# Redesigning a minibinder against ribosomal protein L29

The target is 50S ribosomal protein L29 from Flavobacteriaceae.

Target sequence: MLQSTTKLQHQLFEREQLLAEQKKQYDLLKIAKTIDGSSTNTRETKLKINTLIREIDKCIIQLHE

Starting minibinder: SRREMRRLRRKMAKIEEVVSMLTMLIKPLRVDAKRRRRELAADPTPDDPDNPFRKAIKLILDVIRRLSSRIATFEAIHEGHSRRLATLEAIDAA

The predicted pose of the binder on its target:
């Protein structure tokens, strides 16, 4: 029983990681959809793009030695 | 060392994940740019620098360019890690 609980905790953690990854993909697709809509050139859209680029550049630093 | 090899493998896997996400984002942007070009071609004043279809195309292409630049950077980093990993694997096998 206790060993099964620990295995379930690891499975829950793995599922949470997968859900977080799917949310990132969904958020990126939302940005693309905003560009496609009538508000393509809005200040909000431009800010979201710049925020995305900053997060990408942080990843570059972390993944480069 | 085997610790360094594990570290490189983790970084390469994360790079692959990010490149996949960026590639997935670029595809609909290219489709949208193509659609906007068709709309511009049908517009009564396509050469107007303030044409909203022209402005939308410029924004979309700029986003594609900036994302593609980052993909190229990630691919270069991935290649460097791959070469270092291969060297370490050869040393470890000896």

All structures and outcomes here are computed rather than measured, and real binding may differ.

## 1. Arg7→Glu/Arg36→Lys/Phe74→Glu

Binder Arg7 forms a salt bridge with target Glu65, Arg36 hydrogen-bonds to the backbone of target Asp36, and Phe74 rests on target Ile56, Cys59 and Ile60. The candidate is predicted to fall far below the starting design. No reliable pose emerges, but placing carboxylates beside Glu65 and on a hydrophobic patch is plausibly costly.

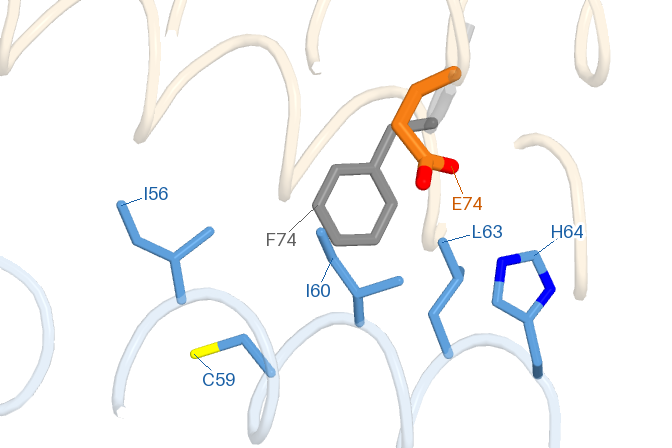
Phe74→Glu near target Ile56, Cys59 and Ile60, with the old side chain gray, the new one orange and target residues blue. Here and below, any dashes link polar atoms that lie close in one sampled model; a bond that most other predictions lack is treated as absent in the text.

## 2. Arg30→Ile/Ala56→Ile/Phe74→Leu

Binder Arg30 has no stable contact, Ala56 grazes target Thr40, and Phe74 covers the patch around target Ile60. The computed effect on binding is strongly negative, so the start remains the running best. The complex is too uncertain to show which swap is responsible.

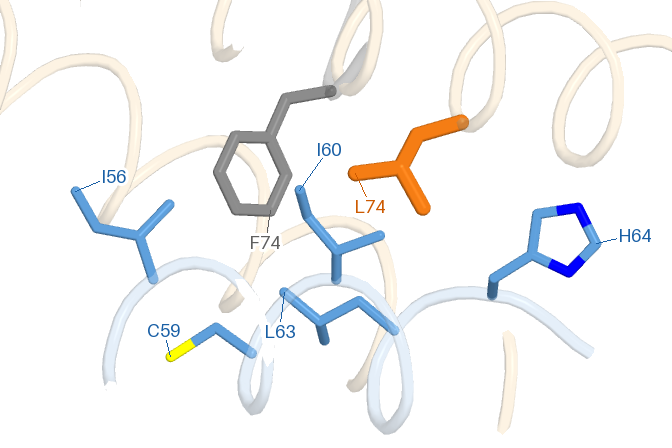
Phe74→Leu, laid onto the earlier pose, near target Ile56, Cys59 and Ile60.

## 3. Asp32→Met/Phe53→Asn/Phe74→Leu

Binder Asp32 sits against the like-charged target Asp36, Phe53 makes no lasting contact, and Phe74 occupies its hydrophobic patch. This candidate is predicted to bind more tightly and becomes the running best.

Met32 lies along target Ala32, Lys33 and Asp36, while Leu74 keeps only target Ile60. Relief of charge repulsion is a likely contributor, though no swap is isolated. Leucine at 74 is evidently compatible with an improved design.

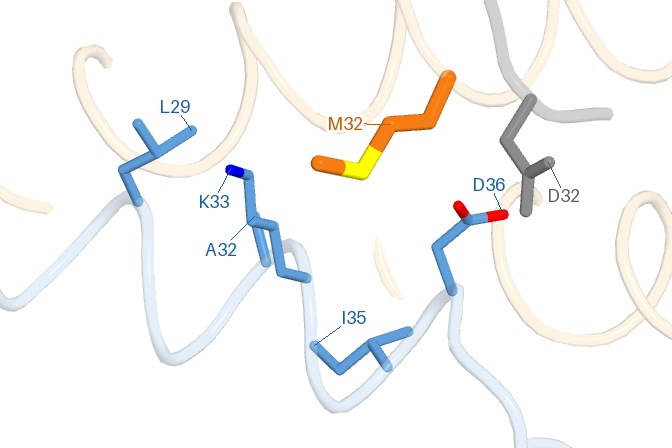
Asp32→Met beside target Ala32, Lys33 and Asp36.

## 4. Arg7→Asn/Leu22→Trp/Leu59→Thr

Binder Arg7 now bonds to the backbone of target Glu65, Leu22 touches target Ile56, and Leu59 meets target Thr40 and Ile49. Predicted affinity drops, and the swaps are discarded. Trp22 gains target Leu52, but Asn7 lets go and Thr59 only skims the surface, losses that may outweigh the added contact.

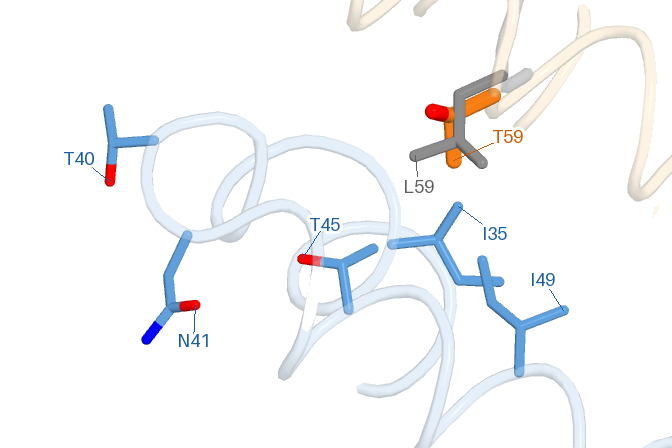
Leu59→Thr near target Ile35, Thr40 and Ile49.

## 5. Met21→Gln/Arg36→Leu/Leu59→Gln

Binder Met21 leans on target Lys24, and Leu59 on target Thr40 and Ile49. Arg36 holds target Asp36 by both a backbone hydrogen bond and a salt bridge. Against the running best, the modelled outcome is a loss. Gln21 stays engaged, but Leu36 detaches and Gln59 makes only glancing contacts. Either weakened site could account for the result.

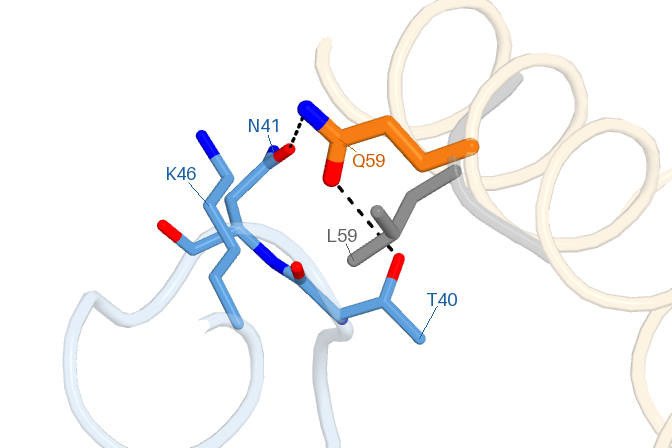
Leu59→Gln near target Thr40, Asn41 and Lys46, with the old binder laid onto the new pose.

## 6. Lys11→Glu/Met24→Gln/His81→Tyr

Binder Lys11 bonds to the target backbone at Gln62 and Glu65, and His81 does so at Leu63. Met24 covers target Lys24, Gln25 and Leu28. The binder bearing these swaps is predicted to underperform the running best by a wide margin.

Tyr81 preserves its bond, but Glu11 cannot donate to backbone carbonyls and Gln24 barely reaches the target. Both changes probably loosen the binder's first helix from the site.

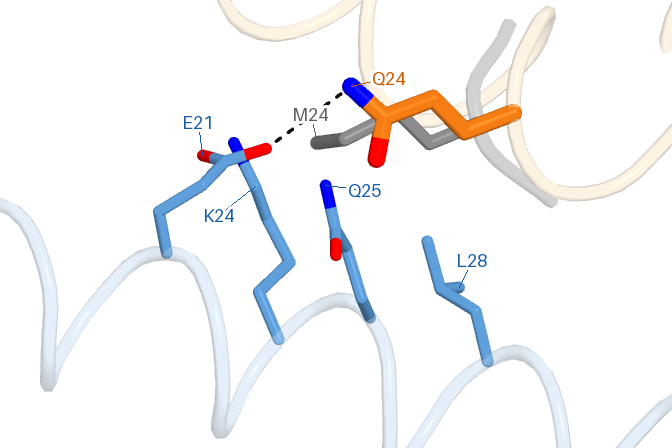
Met24→Gln near target Glu21, Lys24, Gln25 and Leu28.

## 7. Leu59→Ala

This lone swap trims the binder leucine that touches target Thr40 and Ile49. The computed outcome is negative for binding. Ala59 merely brushes target Ser39, suggesting that this position needs a longer nonpolar side chain, consistent with the threonine and glutamine candidates.

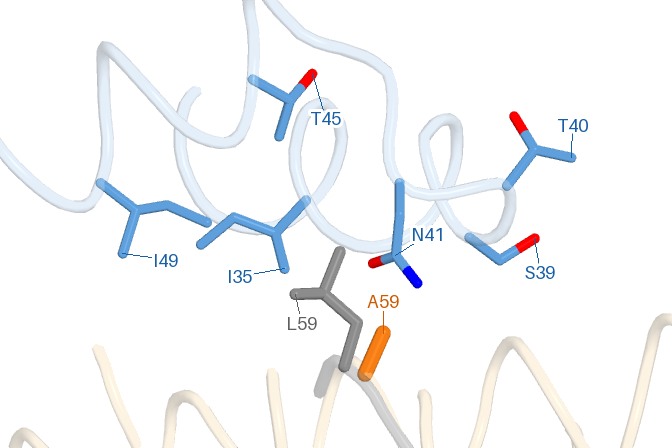
Leu59→Ala near target Ser39, Thr40 and Ile49.

## 8. Arg36→Glu

Binder Arg36, which grips the backbone and carboxylate of target Asp36, has its charge reversed. The candidate is expected to bind far more loosely. Glu36 finds no stable partner, the pose shifts, and packing against target Leu28, Ile31 and Ala32 thins. Repulsion from Asp36 may help dislodge the first helix.

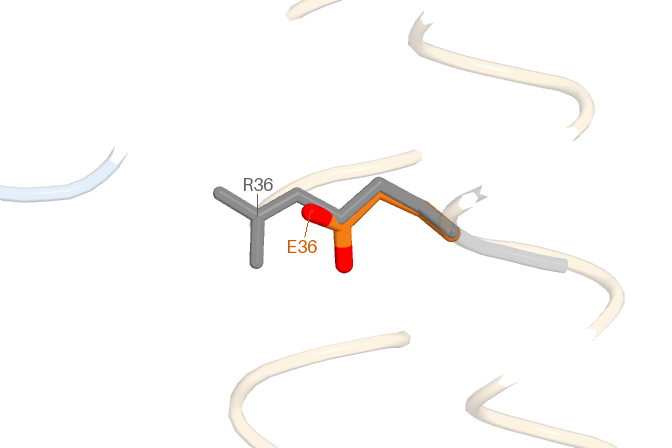
Arg36→Glu, with the old binder laid onto the new pose.

## 9. Pro28→Met

Binder Pro28 sits within the first helix, touching target Leu29 and Ala32. Predicted affinity improves, and Met28 joins the running best. It lies against target Leu28 and Leu29. A flexible hydrophobic chain suits those leucines, and removing proline may also steady the helix.

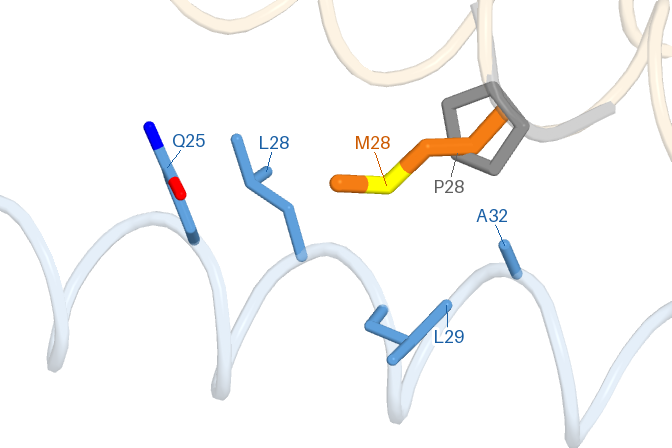
Pro28→Met beside target Leu28, Leu29 and Ala32.

## 10. Arg36→Glu/Arg66→Gln/Arg70→Asn

Binder Arg36 holds target Asp36, and Arg66 bonds to target Asn50 while resting on Ile53. Arg70 crosses target Ile56 and Ile60 and pairs with Asp57. The predicted outcome is a large loss, with no dependable pose. Glu36 was already very damaging alone, so this says little about the other swaps.

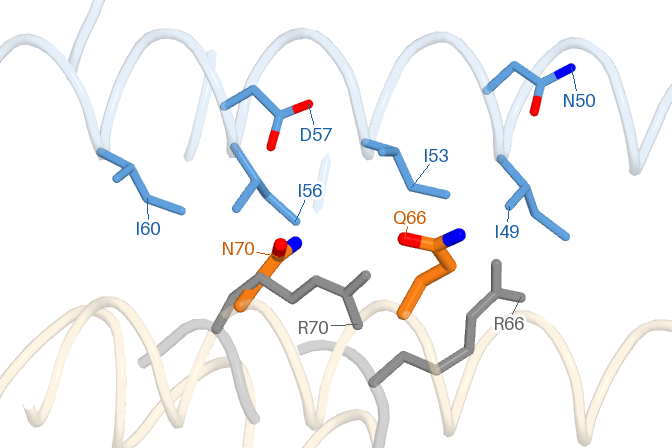
Arg70→Asn and Arg66→Gln near target Asn50, Ile53 and Asp57.

## 11. Met32→Arg/Arg70→Leu/Leu74→Ser

Binder Met32 contacts target Ala32, Lys33 and Asp36, Arg70 pairs with target Asp57, and Leu74 touches target Ile60. The candidate is predicted to perform like the running best and is not kept.

Arg32 adds a salt bridge to target Asp36, Leu70 keeps its packing without the charge pair, and Ser74 scarcely reaches the target. Gains and losses may cancel.

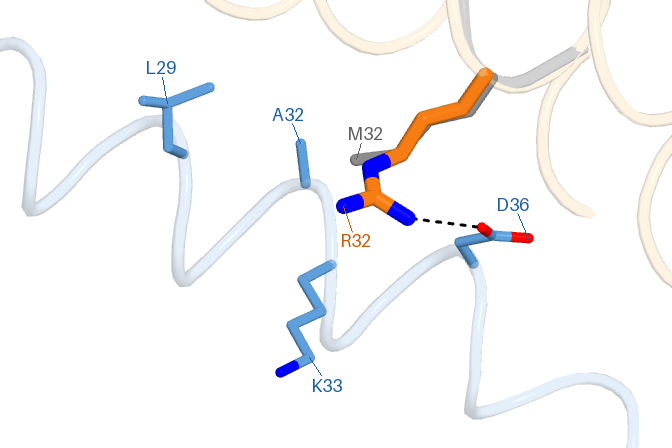
Met32→Arg beside target Ala32, Lys33 and Asp36.

## 12. Arg36→Tyr

An aromatic ring replaces the binder arginine that holds target Asp36. Computed against the running best, the effect on binding is negative. Tyr36 still hydrogen-bonds to that aspartate, but the salt bridge and backbone bond are gone. A neutral donor appears to be an incomplete substitute.

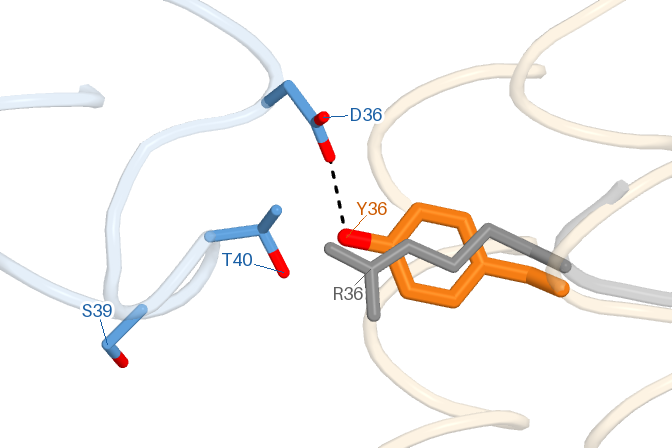
Arg36→Tyr near target Asp36, Ser39 and Thr40.

## 13. Leu29→Phe/Arg36→His/Ile60→Tyr

Binder Leu29 nestles against target Ala32 and Ile35, while binder Arg36 and Ile60 both contact target Asp36. Modelled binding is much looser. Phe29 reaches target Leu52, but His36 and Tyr60 only graze the surface, and first-helix contacts rearrange. Losing the arginine probably matters, and the bulkier rings may add strain.

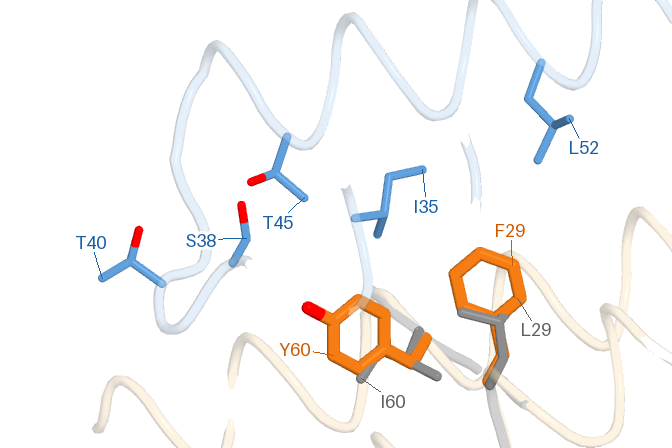
Leu29→Phe and Ile60→Tyr near target Ile35, Thr45 and Leu52, with the old binder laid onto the new pose.

## 14. Lys11→Pro/Glu17→Asp/Ala56→Arg

Binder Lys11 bonds to the target's C-terminal backbone, Glu17 brushes target Lys24, and Ala56 has no lasting partner. Predicted affinity is about unchanged, and the running best stands.

Pro11 gives up those bonds and Asp17 makes no stable contact. Arg56, however, bonds to target Thr45 and the backbone of target Ile35 and Asp36, possibly compensating.

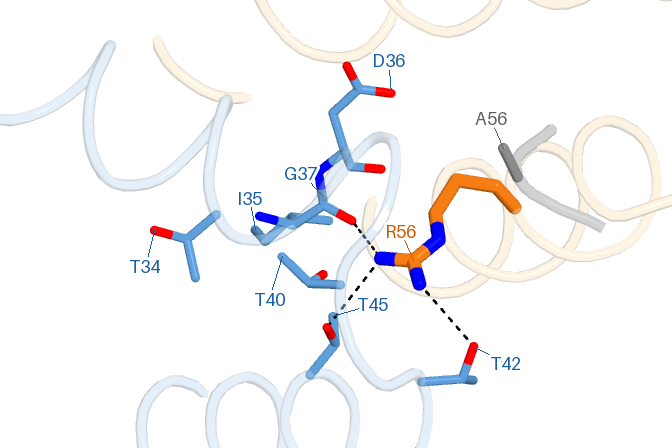
Ala56→Arg near target Ile35, Asp36 and Thr45.

## 15. Lys14→Glu/Val18→Phe/Met24→Ile

Binder Lys14 rests on target Leu63, Val18 just reaches target Cys59, and Met24 contacts target Gln25 and Leu28. The predicted outcome is a gain, and all three swaps carry forward.

Phe18 packs against target Ile56 and Cys59, while Glu14 retains target Leu63 and Ile24 retains target Leu28. Binder Glu17 also gains a salt bridge to target Lys24. Better hydrophobic filling by the ring is plausible, but the credit cannot be separated.

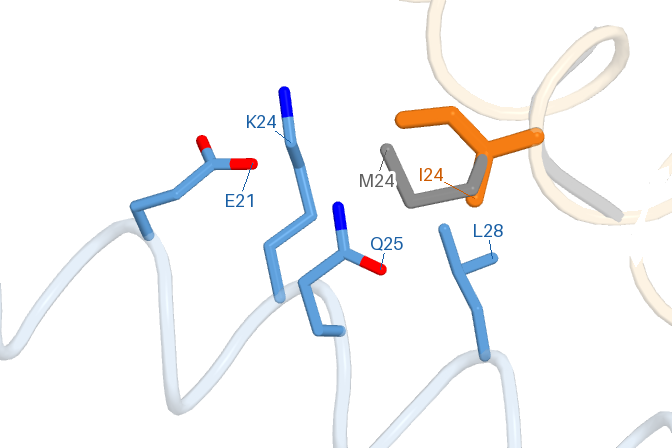
Met24→Ile near target Lys24, Gln25 and Leu28.

## 16. Arg36→Lys/Leu59→Ala/Leu74→Ile

Binder Arg36 holds target Asp36, Leu59 now meets target Thr45, Lys46 and Ile49, and Leu74 touches target Ile60. The candidate is predicted to underperform the running best.

Lys36 keeps the salt bridge without the backbone bond, Ala59 touches only target Thr40, and Ile74 adds target Leu63. Ala59 was harmful alone, so lysine's own cost remains uncertain.

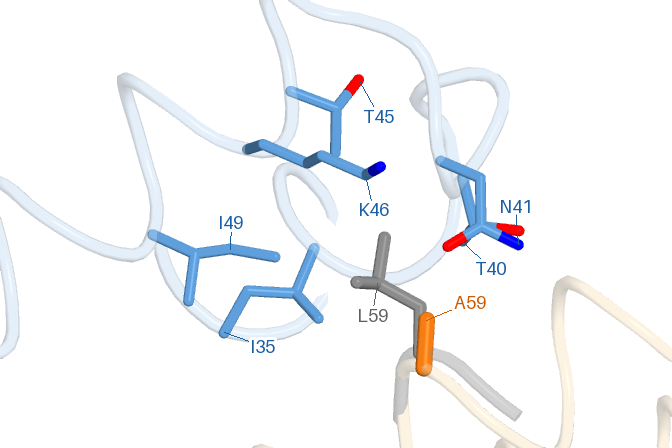
Leu59→Ala near target Thr40, Thr45, Lys46 and Ile49.

## 17. Ile24→His/Lys55→Leu/Ile77→Thr

Binder Ile24 lies on target Leu28, Lys55 grazes target Thr42, and Ile77 meets target His64. The computed result is negative for binding. His24 and Thr77 keep their partners and Leu55 stays peripheral, so the contacts do not clearly explain the loss.

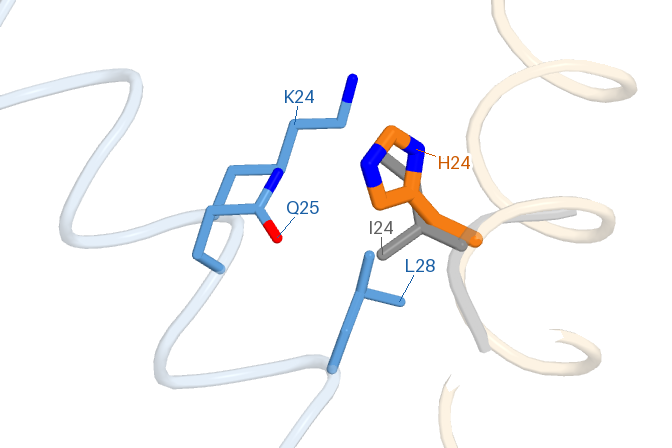
Ile24→His near target Lys24, Gln25 and Leu28.

## What this target wants from a binder

The overall best is candidate 15, predicted to bind far better than the start, with a confidently modelled interface. It carries Lys14→Glu/Val18→Phe/Met24→Ile/Pro28→Met/Asp32→Met/Phe53→Asn/Phe74→Leu.

Final sequence: SRREMRRLRRKMAEIEEFVSMLTILIKMLRVMAKRRRRELAADPTPDDPDNPNRKAIKLILDVIRRLSSRIATLEAIHEGHSRRLATLEAIDAA

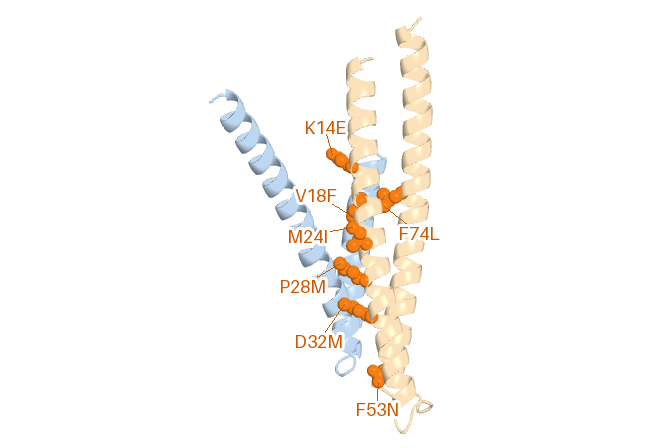
The final complex, with the target pale blue, the binder pale orange and side chains that differ from the start as orange spheres.

The predictions most clearly favor three binder residues, each tested by a lone swap. Arg36 engages both the charge and the backbone of target Asp36, Leu59 reaches target Ile49, and Met28 covers target Leu28 and Leu29.

Less directly, they favor hydrophobic side chains at binder positions 18 and 24, and methionine or possibly arginine at 32. Binder Leu25, Leu29 and Val63 extend the nonpolar face. Around it, Glu17, Arg66 and Arg70 pair with target Lys24, Asn50 and Asp57 respectively, while binder Arg7, Lys11 and His81 bond to the target's C-terminal backbone. The polar contacts at 11 and 70 seem exchangeable for gains elsewhere.

The predictions disfavor acidic residues facing target Asp36, neutral replacements for binder Arg36, short or polar side chains at 59, and proline at 28.